# Tuning a minibinder against a polymerase beta nucleotidyltransferase domain

The target is a polymerase beta nucleotidyltransferase domain-containing protein.

Target sequence: MRSQASEDRGRMRDPESEIPEQERSLVENSRQAARRGEADVKRLLEKARADPEVLAIIQFGSTVRGEAREDSDIDVCLVFGLDETDRLALSRKWLEYAGLNLDLHVFGLLPLYIRRRILKEGRVLFCRDEDELYELAFRTAQAFEDYKHIYREYLEEVARAGP

Starting binder: QDETFYELILKRAAKKFFEALRKGSGDSDVLERAYSEFKRVAPLNDDAEDNPLFKRVKYLYDSVRQ

The two are predicted to dock like this:
């Protein structure tokens, strides 16, 4: 007789006792990862609220869409009230936050199509100035439409020219 | 508590439109610019036309332009 089965019968008390040990370890690992993520986001928000150059903090990606796997990181986007074209200044600000154990992104350093996706699907965790954030979002939406127009013209020319 | 980025954007654009409408509905340039900004950001979400705020802004604009 397997001693494992006897022990399980003798220890039935709550729903978790019915979960195989391997699956309980996976569940506990997932719970620990979630608790680390929440603590790191809290530390990020505390630091960001004290930094007047931070305009907003936006969560995005699979965790916002409910598509996260156990090994998914929390994607967080920092929005600075800096010149969005000044990549050196933005990179320097990113370094001030790189010590946090999060998947951190800087809005002005992201590709345009990702920035547009953040407008559509992001959740705002912190915003210092809603008018300034709106103006950034409007410029981003406008830039994306301009890009789409140019890209369509390119595709039409390729189609006319053939292979 | 947490607001989607899209909801923040849409509310802000609508607010600018309502302010333009209240201040001077006779000033075509101000109202048209505010509506144009609203139309730029509203389609970011595929369900925009079902949004009550979108419906209200569109209704008011169409009413003024008749």
């Amino acid at each position: 007789m397997r001693s494992q089965a006897s022990e399980d019968r003798g220890r039935m008390r709550d729903p978790e006792s019915e979960i195989p040990e391997q699956e309980r370890s996976l569940v506990e690992n997932s719970r620990q990862a979630a608790r680390r993520g929440e603590a790191d986001v809290k530390r990020l928000l505390e630091k960001a609220r004290a930094d007047p150059e931070v305009l907003a903090i936006i969560q995005f990606g699979s965790t916002v869409r409910g598509e996260a796997r156990e090994d998914s990181d929390i994607d967080v986007c920092l929005v600075f009230g800096l010149d969005e074209t000044d990549r050196l200044a933005l990179s320097r600000k990113w370094l001030e936050y790189a010590g946090l154990n999060l998947d951190l992104h800087v809005f002005g350093l992201l590709p345009l199509y990702i920035r547009r996706r953040i407008l559509k699907e992001g959740r705002v965790l912190f915003c210092r100035d809603e008018d300034e954030l709106y103006e950034l979002a409007f410029r981003t939406a406008q830039a994306f439409e301009d890009y789409k127009h140019i890209y369509r013209e390119y595709l039409e020319e390729v189609a006319r020219a053939g292979p | 508590q947490d607001e989607t980025f899209y909801e923040l954007i849409l509310k802000r654009a609508a607010k600018k439109f309502f302010e333009a409408l209240r201040k001077g509905s006779g000033d075509s340039d101000v109202l048209e610019r505010a509506y144009s900004e609203f139309k730029r950001v509203a389609p970011l979400n595929d369900d925009a036309e079902d949004n009550p705020l979108f419906k209200r802004v569109k209704y008011l604009y169409d009413s003024v332009r008749q």

All structures and binding outcomes here are computer predictions, not measurements.

## The binder's two contact helices

Q: Is predicted binding preserved, improved or reduced after F5→A/N45→D?

A: Greatly reduced, with no reliable pose. Binder F5, on helix 1, sits among target I58, I118, L119, V124, L133 and A137, while loop residue N45 has no steady partner. Alanine would leave that hydrophobic patch mostly uncovered, though neither change is tested alone.

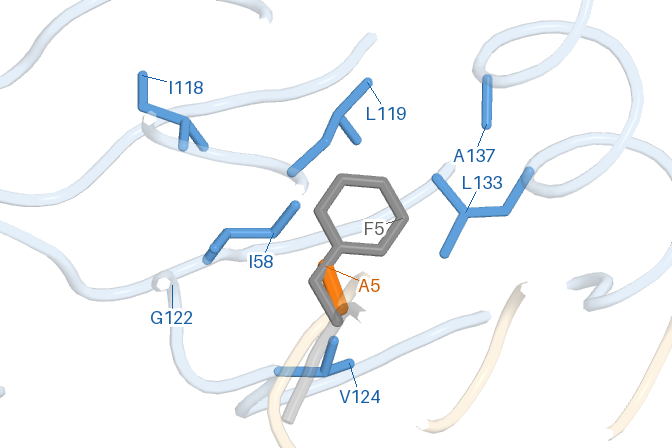
F5→A near target I58, L119, V124 and L133, with the old side chain gray, the new one orange and target residues blue. Each close-up shows one of several predicted models, with close polar atoms joined by dashes; the text counts only contacts that most of the models share.

Q: Is I9→F/R40→I a stronger or weaker candidate?

A: Weaker, by prediction. On helix 1, F9 keeps isoleucine's contacts with target L119, Y134 and A137 and adds F138 and A141. On helix 2, I40 keeps arginine's contacts except target E145. Binder V41 loses target F138, so the larger ring may be displacing neighbours.

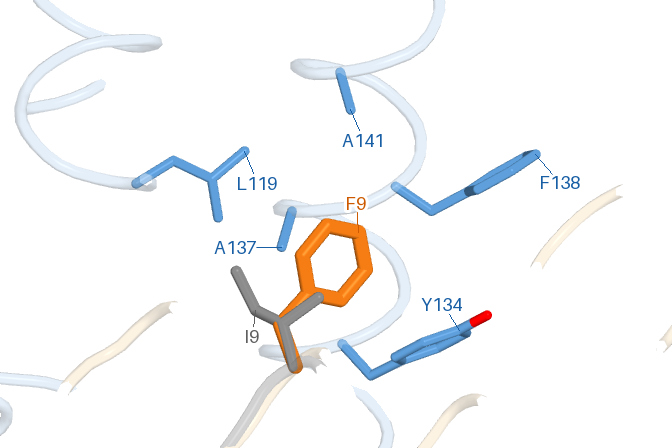
I9→F beside target L119, Y134 and F138.

Q: Does F5→L/L8→F/E37→D hurt binding?

A: Yes, predicted binding suffers badly, and no dependable pose emerges. The changes alter the hydrophobic contact at 5, enlarge L8 beside target E130, and shorten helix 2's E37, which hydrogen-bonds to target Y134. Their effects cannot be separated.

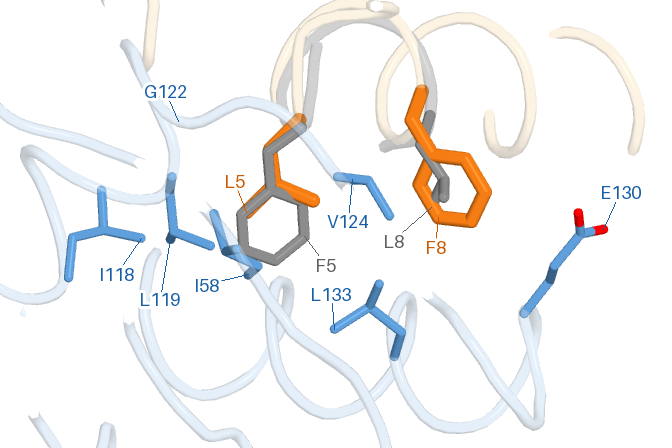
F5→L/L8→F near target L119, V124, E130 and L133.

Q: Does D2→E/R12→K/L44→Y favour binding or disfavour it?

A: The model strongly disfavours it and finds no convincing pose. Binder D2 only grazes the target, but R12 forms salt bridges with target E130 and D131, and L44 rests against target R116 and L119. Lysine may lack arginine's reach, or tyrosine may be too bulky.

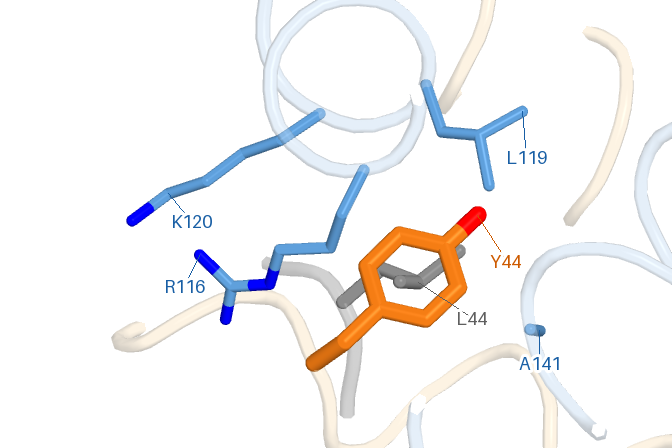
L44→Y among target R116, L119, K120 and A141.

Q: What happens to binding with Y6→W/R40→H?

A: It is predicted to weaken. On helix 1, W6 keeps tyrosine's backbone hydrogen bond to target L119 and its contact with K120. H40 retains target F138 and Q142 but loses A141 and E145. Binder E3 also loses its backbone bond to target V124.

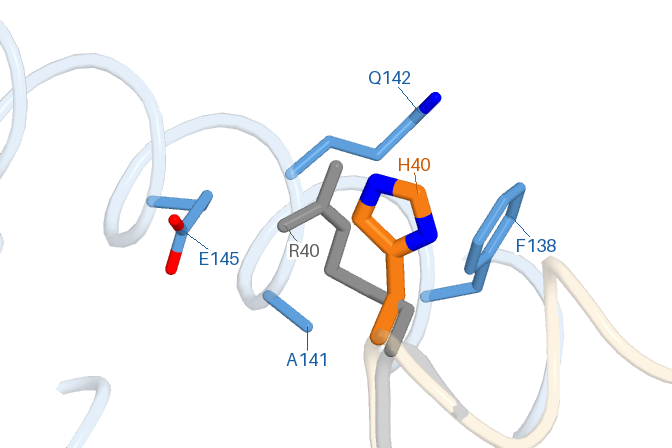
R40→H beside target F138, A141, Q142 and E145.

Q: How would you characterise the outcome of F5→N/E37→I/L44→Q?

A: Severely impaired predicted binding, without a trustworthy pose. Two hydrophobic side chains that meet target L119 turn polar, which plausibly makes them costly to bury. Isoleucine also cannot make E37's hydrogen bond to target Y134.

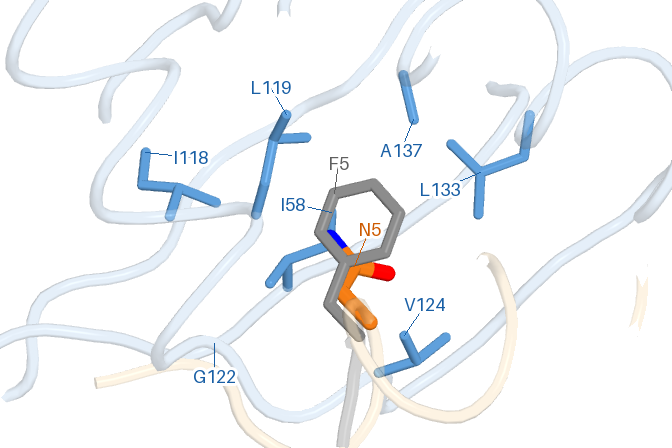
F5→N laid onto the baseline pose, near target L119, V124 and L133.

Q: Does R12→H/L44→N preserve, improve or reduce binding?

A: It sharply reduces predicted binding, leaving the pose uncertain. Histidine is short and mostly uncharged, a poor substitute in R12's salt bridges to target E130 and D131. Asparagine offers target L119 little hydrophobic surface.

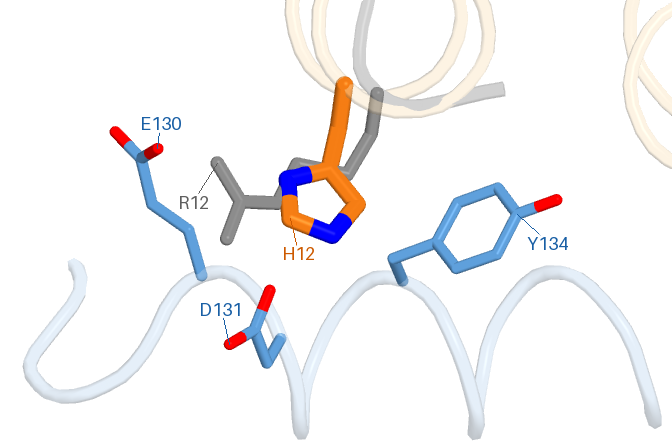
R12→H near target E130, D131 and Y134.

## Helix 2 and its neighbours

Q: Would L8→F/R40→P/L44→I make a stronger or weaker candidate?

A: Weaker, the model suggests. F8 adds target L133 and Y134, and I44 trades packing on R116 for a backbone bond to it, also reaching K120 and A141. But P40 keeps only target F138, and proline may distort helix 2.

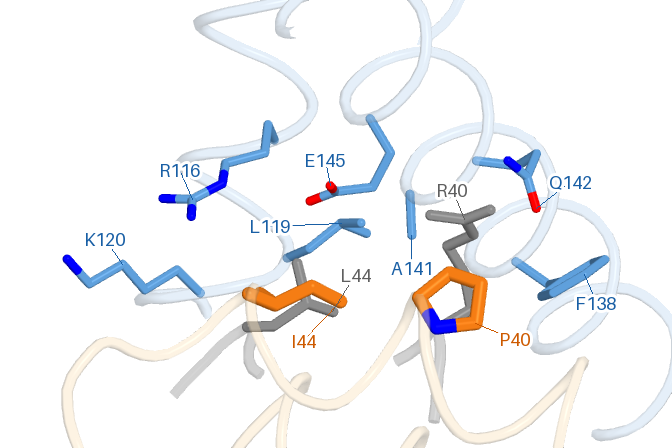
L44→I/R40→P near target R116, L119, F138 and A141.

Q: Before ordering R40→I/V41→I, should I expect it to hurt binding?

A: No, it is predicted to help greatly, and this becomes the baseline. I40 gives up target E145 but keeps F138, A141 and Q142. I41, like valine, touches F138, and binder L44 gains target A141. Two isoleucines may fit this nonpolar surface more snugly. R40→I fared worse alongside I9→F, so its partner matters.

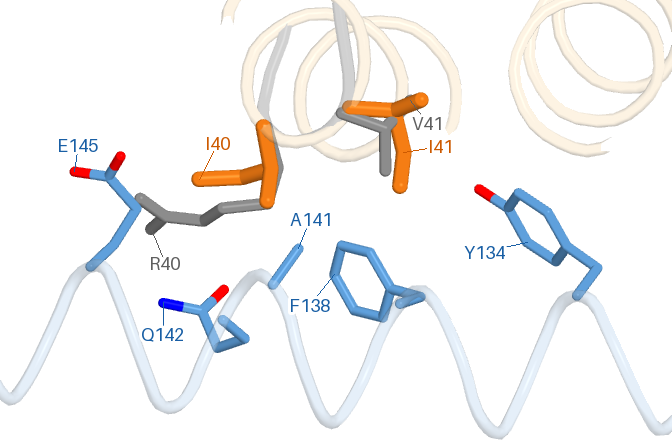
R40→I/V41→I beside target Y134, F138 and A141.

Q: Is binding favoured or disfavoured by F5→A/L8→Q/I9→F?

A: Heavily disfavoured in the prediction. A5 keeps its backbone bond to target G122 but packs only against L119, and Q8 just brushes V124. F9 adds target L119 and L133, yet binder L44 loses R116 and L119, suggesting a shifted fit.

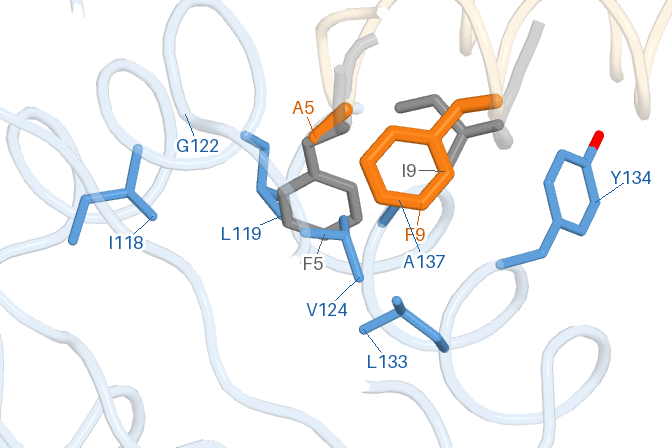
F5→A/I9→F near target L119, V124, L133 and Y134.

Q: What happens if we go with L8→E/P43→S/N45→D?

A: Predicted binding improves, and all three changes join the baseline. E8 gives up leucine's contacts with target V124 and E130. At the end of helix 2, where proline only grazed target R116, S43 makes a backbone hydrogen bond to it and touches E145. Previously idle position 45 forms a salt bridge with target K120. These polar gains may outweigh the lost packing.

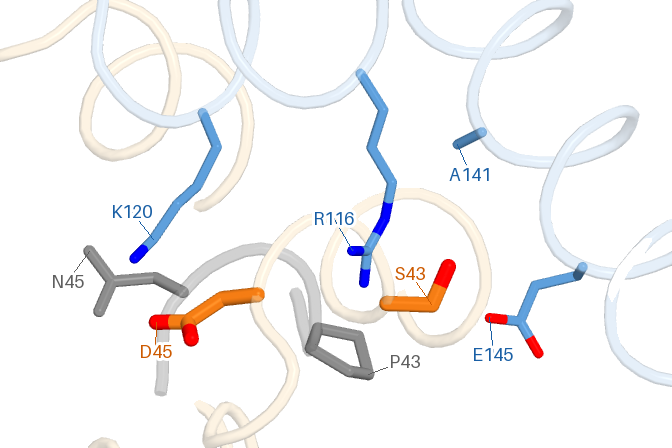
P43→S/N45→D near target R116, K120 and E145.

## The charged rim and the hydrophobic patch

Q: How does binding fare with R12→H/E37→K?

A: It is heavily impaired in the model. H12 still touches target Y134 but loses the D131 salt bridge. K37 swaps the hydrogen bond to Y134 for a salt bridge with target E135, which apparently does not compensate.

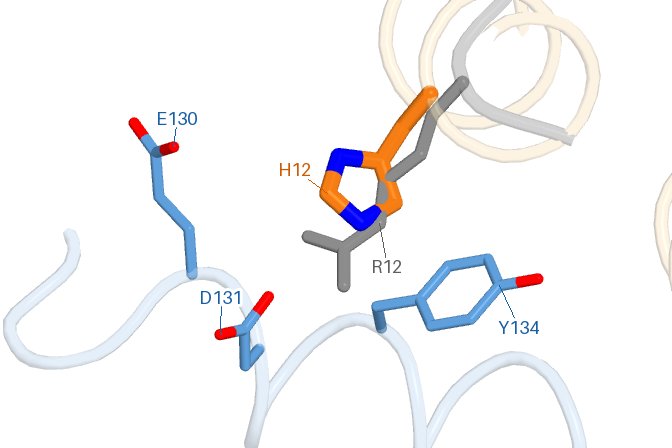
R12→H beside target E130, D131 and Y134.

Q: Is binding preserved, improved or reduced following F5→E/R12→D?

A: Drastically reduced, by prediction, with no credible pose. Glutamate puts a charge into the target's hydrophobic patch, and aspartate replaces the salt bridge to target D131 with likely repulsion.

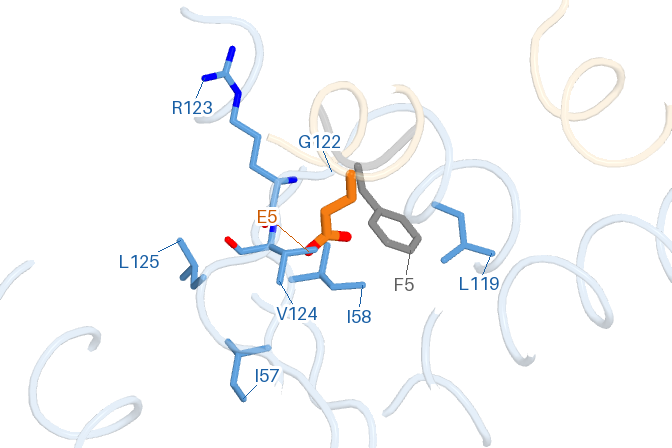
F5→E laid onto the baseline pose, near target I58, L119 and V124.

Q: Is R22→E/D45→S the stronger or the weaker candidate?

A: Neither; it is predicted to be equivalent, so the baseline stays. Position 22, on helix 1, has no steady target contact either way. S45 still touches target K120 without the salt bridge, suggesting that this charge pair is dispensable.

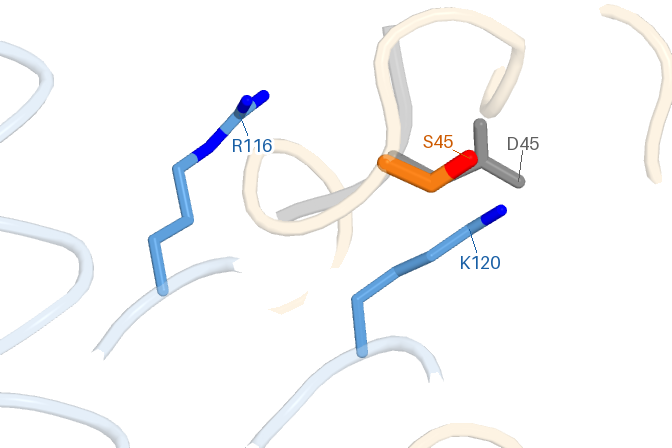
D45→S near target R116 and K120.

Q: Would Y6→F/I9→M/L44→M hurt binding?

A: Yes, predicted binding suffers greatly. F6 keeps target K120 and gains a backbone bond to L119, while M9 still touches Y134. M44 stops packing against target R116 but keeps its backbone bond. These small differences do not explain so large a drop.

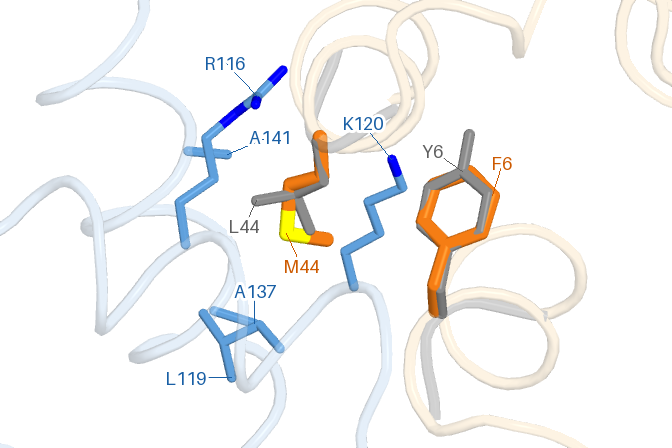
L44→M/Y6→F near target R116, L119 and K120.

Q: Does F5→R/A13→L work for binding or against it?

A: Strongly against, the model says, and no pose is reliable. Arginine brings a long, charged side chain to the hydrophobic patch. Leucine may crowd target Y134, which A13 on helix 1 only skims.

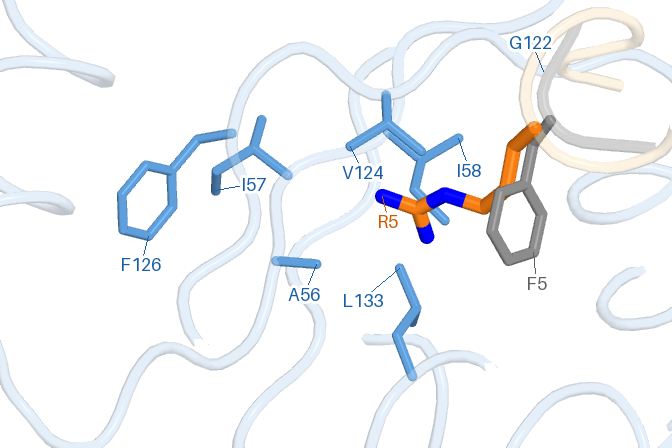
F5→R laid onto the baseline pose, near target I58, V124 and L133.

Q: What does K16→Q/E37→D do to binding?

A: Little; predicted binding is roughly unchanged, and the baseline stays. Position 16 grazes target Y134 either way. The shorter D37 keeps target F138 but loses Y134, so that hydrogen bond appears optional here.

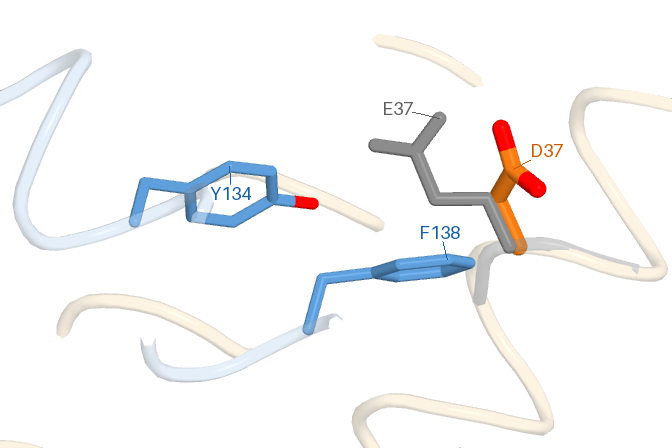
E37→D beside target Y134 and F138.

Q: How would you describe the outcome of D2→N/F5→A?

A: Essentially unchanged predicted binding, and the baseline stays. N2 keeps aspartate's backbone bond to target R123. A5 retains target L119 and the G122 backbone bond but loses V124, L133 and A137. Meanwhile binder I9 gains A137, and R12's packing moves from D131 to E130, with a salt bridge there. Such adjustments may let this baseline spare the ring, unlike the earlier F5→A combinations.

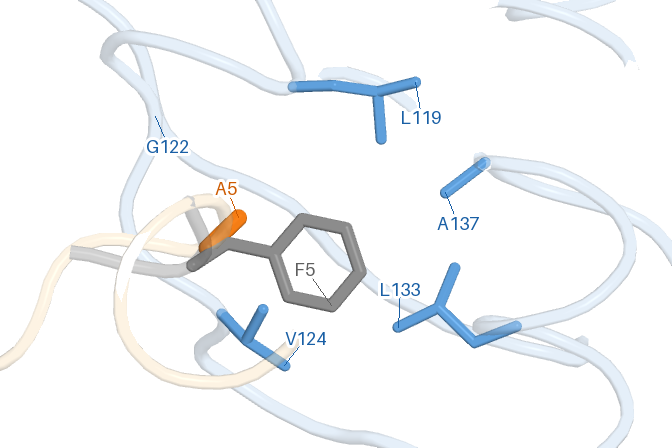
F5→A near target L119, V124, L133 and A137.

## What this target wants

The best design carries L8→E/R40→I/V41→I/P43→S/N45→D and is predicted to bind far better than the start.

Final binder: QDETFYEEILKRAAKKFFEALRKGSGDSDVLERAYSEFKIIASLDDDAEDNPLFKRVKYLYDSVRQ

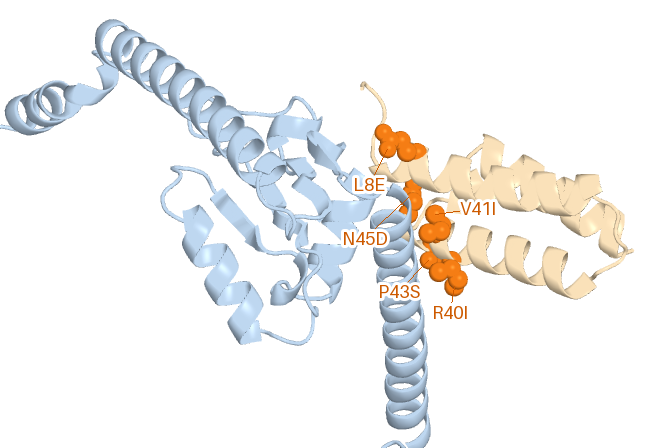
The final complex, with the target pale blue, the binder pale orange and side chains that differ from the start as orange spheres.

The predictions favour hydrophobic side chains along the target's L119, Y134, F138 and A141 surface. The largest gain comes with isoleucines at binder 40 and 41 together. I9 and L44 are worth keeping, since every design replacing either does worse, though always with other changes. Phenylalanine is the safest choice at 5: alanine is tolerated in one context, while polar or charged residues appear only in much weaker designs.

At the rim, the predictions favour R12 facing target E130 and D131, and the E8/S43/D45 combination, whose latter two residues meet target R116 and K120. Binder positions 16 and 22, the D45 salt bridge and the E37 hydrogen bond look more forgiving. Avoid proline at 40, an acid at 12 and polar replacements at 44, and do not assume that a bigger side chain with more contacts will improve predicted binding.